Reshaping a nanobody against a fungal winged helix protein

Our target is a homologous-pairing protein 2 winged helix domain-containing protein from Apophysomyces, possibly just one domain of it.

Target sequence: MSTAGRNVVQYLIAKHGPLTTKSLATYIPQYQAELISKSHLKTRILSSLEEDAILYKKIEHEPSKIEGLLPQEKKEARVWVWRFIDPSKIESYACLNDSQLKQD

Starting nanobody: QVQLQESGGGLVQAGGSLRLSCAASGRTDSIDLMAWFRQTPGKEREFVAAIILRDGKTLYADSVKGRLTISRGNAKNTVSLQMNVLKPDDTAVYYCAADILASVGWEYYWGQGTQVTVSS

Modelled complex:
């Protein structure tokens, strides 16, 4: 299993905050070699990150989807997102560059 | 809002066992995940184990798989960490943590910690 796809997902969530599987999939054209397909993202990359206790799913918001919303609208915008179990790694993953993402 | 109290720490010889417990109080109906972290002096706090309360799914750091077991306790809103075949490297302060359903951000609620010391 390629580590590059795992690093891309960790980078995206660290950079943008918690994301749905659908939102992660919108990055496949940009990271085609690493993420491969929506099926590979779901069944190989996200599954392995969950098994390794790096990510888990919870009901919450994607930060970019709630800007400007009223409290009731935010409550209705809650979705299942992927987030880090251990927040101490977020800063390091948010600072990765393309050469680091494509080598692992 | 949520308060966490750890218990069960102590001194044990290598190869021995301990059972830690964490009780949650306050607004506990929204807790989605309870977890254990540990910290040795001079190092960052590291993840040990978690249980997702809605379905009972457990997650473990690789360093503890097969030796440490997280489970629900007998009392409401209590989790336990059964620690077997303890090694000196397991010496640390163990912290209970809780995340709530539909919260935003990265912050957990944290307990005060309980010391586990494993002598060789």
């Amino acid at each position: 299993m390629s580590t590059a796809g795992r690093n891309v997902v960790q980078y995206l969530i660290a950079k943008h905050g918690p994301l749905t599987t659908k939102s992660l999939a919108t990055y496949i054209p940009q990271y085609q070699a690493e993420l491969i397909s929506k099926s590979h993202l779901k069944t190989r990359i996200l599954s392995s990150l969950e098994e390794d206790a790096i990510l888990y799913k919870k009901i919450e918001h994607e930060p970019s989807k709630i800007e400007g919303l009223l409290p009731q609208e935010k409550k209705e915008a809650r979705v299942w997102v992927w987030r880090f179990i251990d927040p101490s790694k977020i800063e390091s993953y948010a600072c990765l560059n393309d050469s680091q993402l494509k080598q692992d | 809002q949520v308060q966490l109290q750890e218990s069960g720490g102590g001194l044990v010889q290598a190869g021995g066992s301990l059972r830690l417990s964490c009780a949650a109080s306050g607004r506990t109906d929204s807790i989605d995940l309870m977890a254990w972290f540990r910290q040795t002096p001079g190092k960052e706090r590291e993840f040990v184990a978690a249980i997702i309360l809605r379905d009972g799914k457990t997650l473990y750091a690789d360093s503890v798989k097969g030796r440490l077991t997280i489970s629900r306790g007998n009392a409401k809103n209590t989790v336990s960490l059964q620690m077997n075949v303890l090694k000196p490297d397991d010496t640390a302060v163990y912290y209970c943590a809780a995340d709530i359903l539909a919260s935003v951000g990265w912050e957990y609620y944290w307990g005060q910690g309980t010391q586990v010391t494993v002598s060789s």

The site centers on the target's strands around Y56, K58 and R83, with neighboring loops and helices. Numbering runs sequentially along each chain, not by an antibody scheme, and every swap is in the nanobody. Nothing here is measured in a lab: structures and effects alike come from computer prediction.

Step 1. We begin with Y108D in CDR3, where the tyrosine hydrogen-bonds to the backbone of target I85 and rests against target P87. Introducing it is predicted to lower binding, so we keep the starting design. Aspartate only grazes the proline and loses the bond, probably because it is too short.

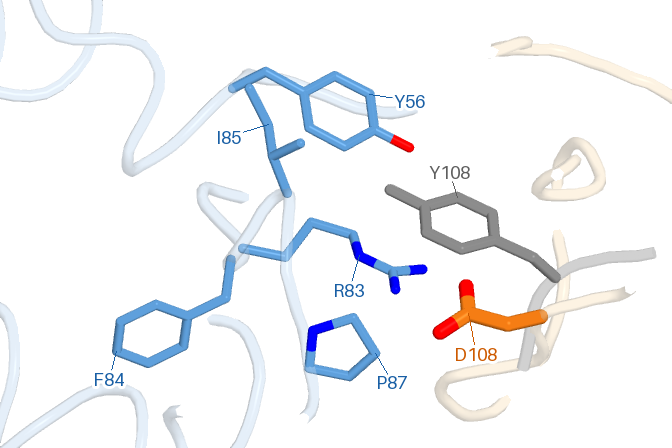
Y108D beside target I85 and P87, with the old side chain gray, the new one orange and target residues blue. Here and below, any dashes link polar atoms that lie close in one sampled model; a bond that most other predictions lack is treated as absent in the text.

Step 2. Next is D32L in CDR1, where the aspartate only brushes target Y56 and K58. The variant is predicted to bind better and becomes the current lead. Leucine lies against K58, while binder D99, W106 and Y108 gain contacts with target R83, though two hydrogen bonds elsewhere disappear. The lysine's long hydrocarbon stem may welcome a greasy neighbor.

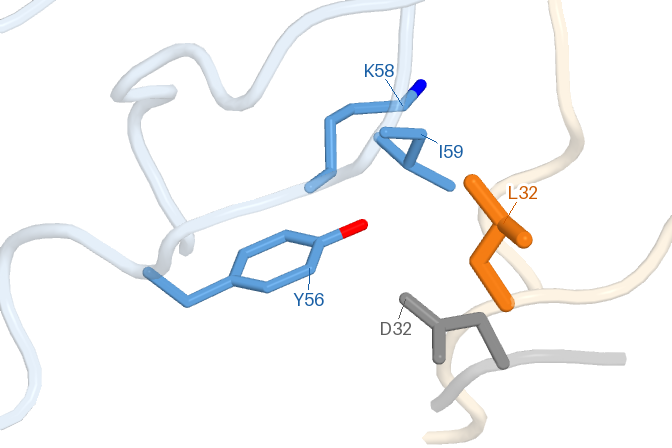
D32L with target Y56, K58 and I59.

Step 3. In CDR3 we try I100T+L101T. The isoleucine's backbone bonds to target K58, and the leucine touches target I59, E60 and R78. Relative to the current lead, the pair probably binds better in the model, so both swaps carry forward. The backbone bond survives, and T101 meets target H61 instead. Smaller, more polar residues may suit this edge, but we cannot credit either alone.

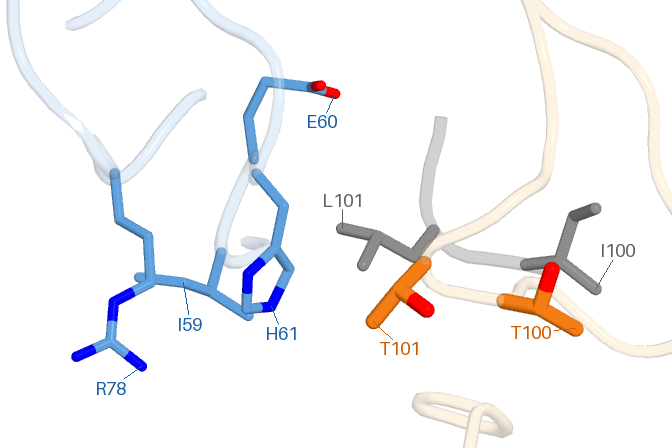
I100T+L101T with target I59, E60, H61 and R78.

Step 4. L59F replaces a CDR2 leucine that touches target A53. The predicted outcome is no real change in binding, and the current lead stays. The ring also reaches target Y56 and I85, but CDR3 loses contacts with target H61 and R83, perhaps cancelling the benefit.

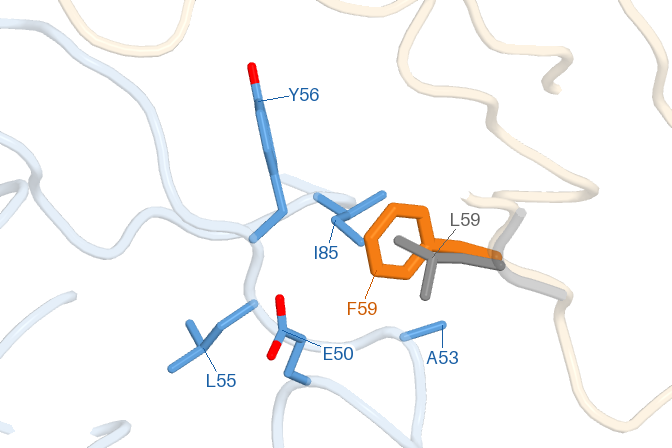
L59F with target A53, Y56 and I85.

Step 5. Now take D99S+T101S. The aspartate forms salt bridges with target K58 and R83 and a hydrogen bond with target Y56; the threonine touches target H61. Introducing the pair is expected to lower binding sharply, and we drop it. S99 hydrogen-bonds to all three partners but carries no charge, and S101 loses H61. The missing salt bridges are the likely cause, though the swaps come together.

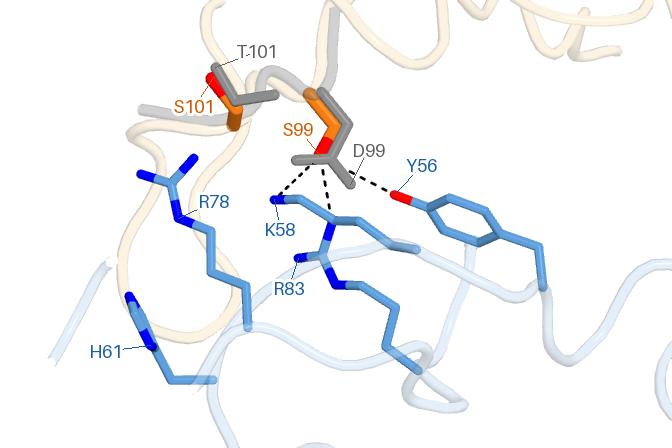
D99S+T101S with target Y56, K58, H61 and R83.

Step 6. G56D changes a CDR2 glycine that has no lasting target contact. The variant is predicted to bind worse and is set aside. Aspartate finds no partner either, and binder T101 loses target H61. The local contacts don't explain this; the loop may need glycine's flexibility.

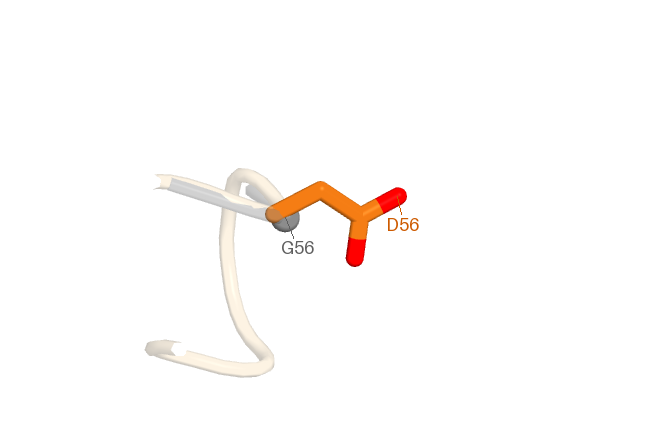
G56D, with no target residue close enough to draw.

Step 7. D99F changes only the aspartate that pairs with target K58 and R83. Relative to the current lead, predicted binding is far worse, so aspartate stays. The model cannot place this variant reliably, leaving no new contacts to read. As with serine, the negative charge is gone, and the ring may also crowd the site.

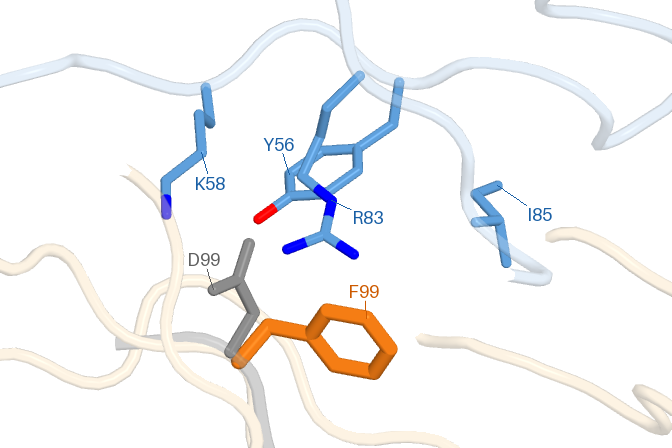
D99F laid onto the earlier design's pose, with target Y56, K58, R83 and I85.

Step 8. For Y108I, the tyrosine now touches target R83, I85 and P87, still bonding to the I85 backbone. The computed outcome is a loss of binding, so tyrosine stays. Isoleucine keeps only P87. Together with step 1, this suggests that tyrosine's reach and hydroxyl both count.

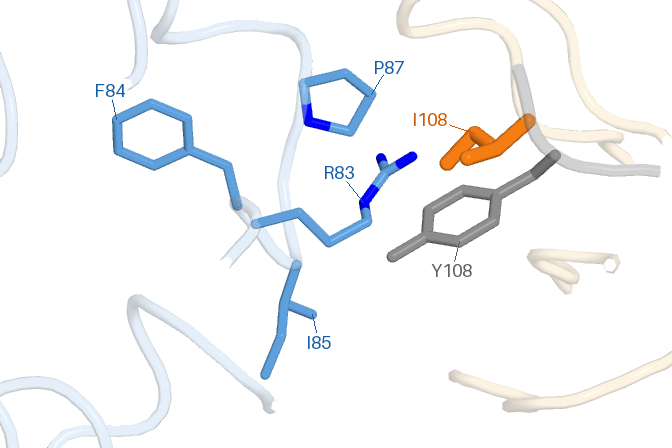
Y108I with target R83, I85 and P87.

Step 9. We combine L59F+T100I+A102G. The leucine touches target A53, the threonine's backbone bonds to target K58, and the alanine has no stable partner. Introducing all three is predicted to raise binding, making this the current lead. F59 spreads across target E50, A53, Y56 and I85, and I100 keeps the backbone bond. In CDR3, G102 bonds through its backbone to target E60, T101 to the backbone of target I59, and S103 to K58. Glycine may help the loop settle, but no single swap earns the credit, and L59F alone was neutral.

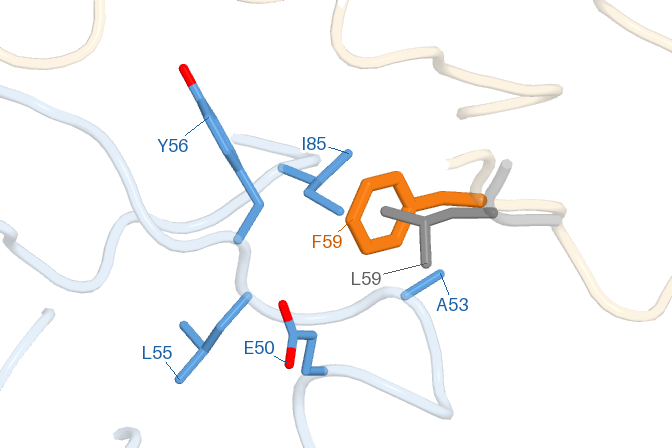
L59F with target E50, A53, Y56 and I85.

Step 10. F59Y+G102F changes the ring covering target E50, A53, Y56 and I85, and the glycine bonded to target E60. The variant is predicted to bind worse and is not kept. Y59 retains the ring's contacts and adds a hydrogen bond to E50. F102 touches E60 and target H61 but loses the backbone bond, and binder T101 loses H61. Bulk may disturb this loop, though either swap could be responsible.

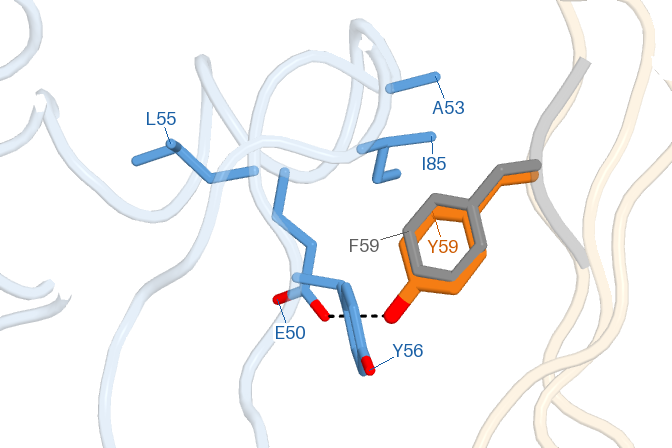
F59Y with target E50, A53, Y56 and I85.

Step 11. W106Y replaces a CDR3 tryptophan nestled among target I13, G17, P18, R83, F84 and I90. Relative to the current lead, it probably binds far worse in the model, so tryptophan stays. Tyrosine retains most neighbors and hydrogen-bonds to the I13 backbone, but no longer packs against that residue. This largely nonpolar pocket seems to want the bigger double ring.

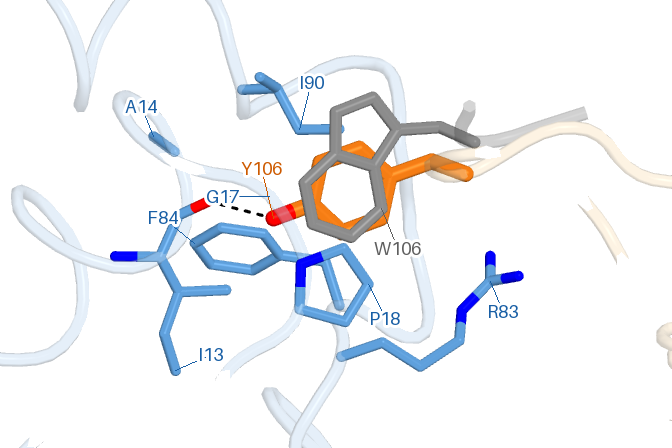
W106Y with target I13, G17, P18, R83, F84 and I90.

Step 12. In F59L+T101A+W106Y, the phenylalanine covers the patch around target Y56, the threonine contacts target I59 and H61, and the tryptophan fills its pocket. The predicted outcome is a large loss of binding, and we keep none of them. L59 only skims the surface, A101 loses the bond to I59, and Y106 loses target I13 and G17. Step 11 suggests W106Y alone could account for a large drop.

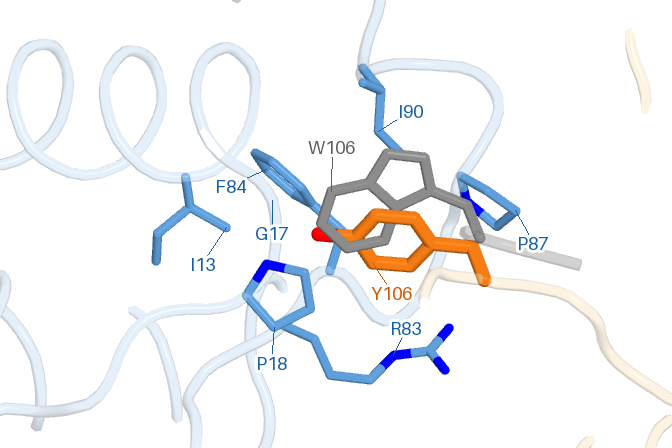
W106Y with target P18, R83, F84, P87 and I90.

Step 13. E107A changes a CDR3 glutamate that just grazes target R83. Introducing it is expected to lower binding, so glutamate stays. Alanine makes no lasting contact, and binder T101 loses target I59 and H61. Direct contacts explain little; the glutamate may support the loop or complement the nearby positive charge.

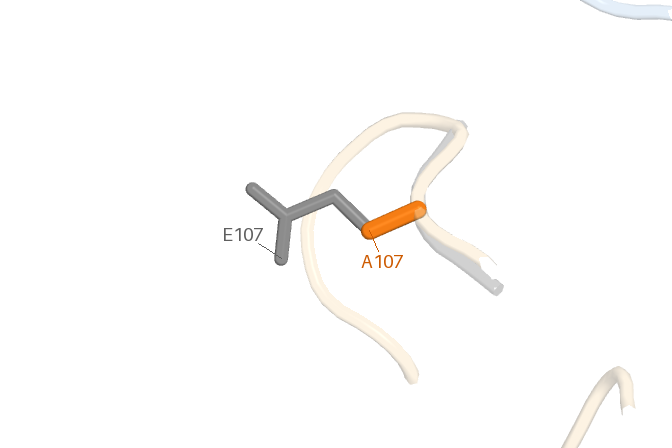
E107A, with no target residue near enough to show.

Step 14. Consider L32Y+L33F+I100L. Binder L32 touches target K58 and I59, L33 touches target Y56, and I100 makes its backbone bond to K58. The variant is predicted to bind worse and is dropped. Y32 trades I59 for Y56 and a bond to the backbone of target K57, F33 adds target I85, and L100 keeps its bond. However, binder F37, F47 and I52 each lose a contact, so the larger rings may tilt the fit.

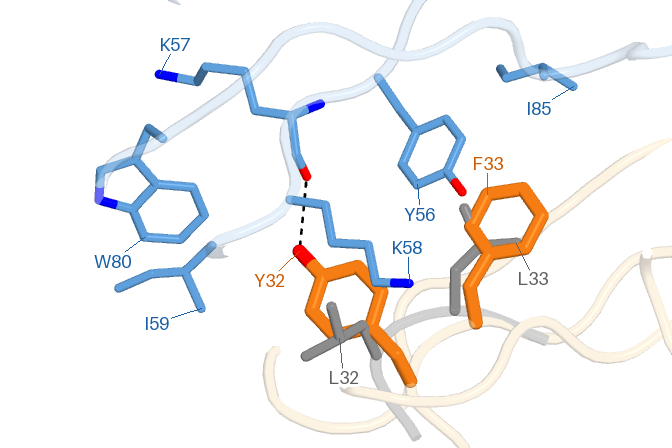
L32Y+L33F with target Y56, K57, K58, I59 and I85.

Step 15. L32I+F59Q+G105D alters the leucine against target K58 and I59, the ring beside target Y56, and a glycine brushing target R83. Relative to the current lead, computed binding is far worse, so nothing carries forward. The pose shifts: I32 trades I59 for Y56, Q59 bonds to the backbone of target D52 and A53, and D105 only grazes K58 and target E60. Lost ring coverage may contribute, but the swaps cannot be separated.

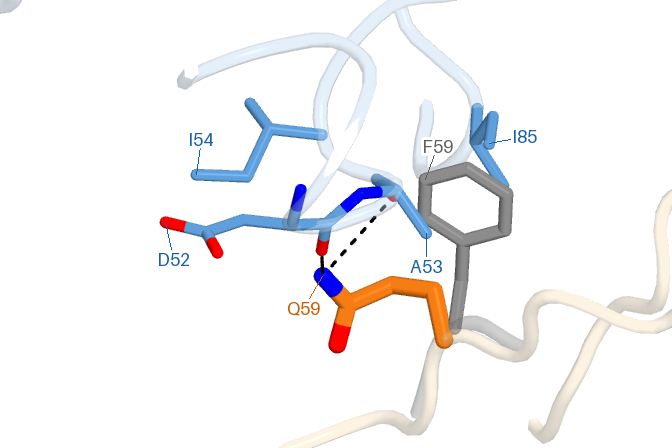
F59Q with target D52, A53 and I85, the old binder laid onto the new pose.

Step 16. F59I+Y108W changes the ring spanning target E50, A53, Y56 and I85, and the tyrosine along target R83, I85 and P87. The predicted outcome is a large loss of binding, and the current lead stands. Isoleucine misses E50 and Y56, while tryptophan loses R83 and the bond to the I85 backbone. Both losses plausibly contribute.

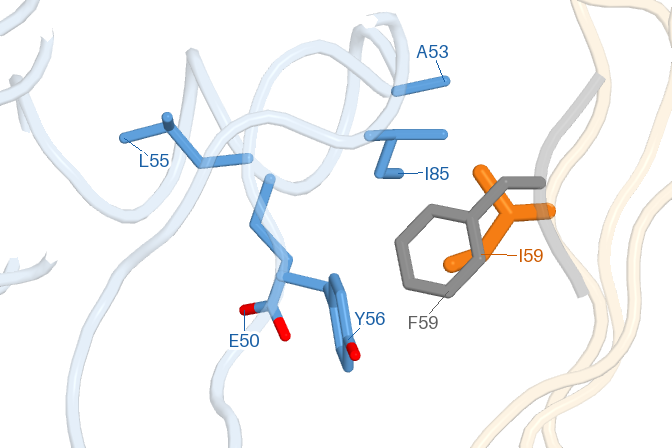
F59I with target E50, A53, Y56 and I85.

The best design overall comes from step 9. It carries D32L+L59F+L101T+A102G, with I100 restored, and is predicted to bind far better than the start, with a confidently modelled interface.

Final nanobody: QVQLQESGGGLVQAGGSLRLSCAASGRTDSILLMAWFRQTPGKEREFVAAIILRDGKTFYADSVKGRLTISRGNAKNTVSLQMNVLKPDDTAVYYCAADITGSVGWEYYWGQGTQVTVSS

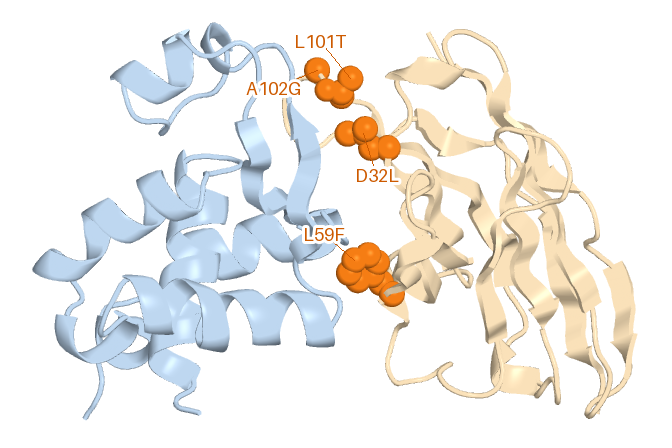
The final complex, target pale blue and binder pale orange, with side chains that differ from the start as orange spheres.

So what does this target want? The predictions favor three binder anchors: aspartate at 99 between target K58 and R83, tryptophan at 106 in the pocket by target P18 and F84, and tyrosine at 108 reaching the backbone of target I85. They also favor leucine at 32 against target K58. With less certainty, since these swaps help only in combination, they favor phenylalanine at 59 beside target Y56, and threonine at 101 and glycine at 102 along target I59 to H61. They argue against removing the charge at 99, shrinking the ring at 106 or replacing the tyrosine at 108, and against assuming that binder G56 and E107 are free to change because they make so little contact.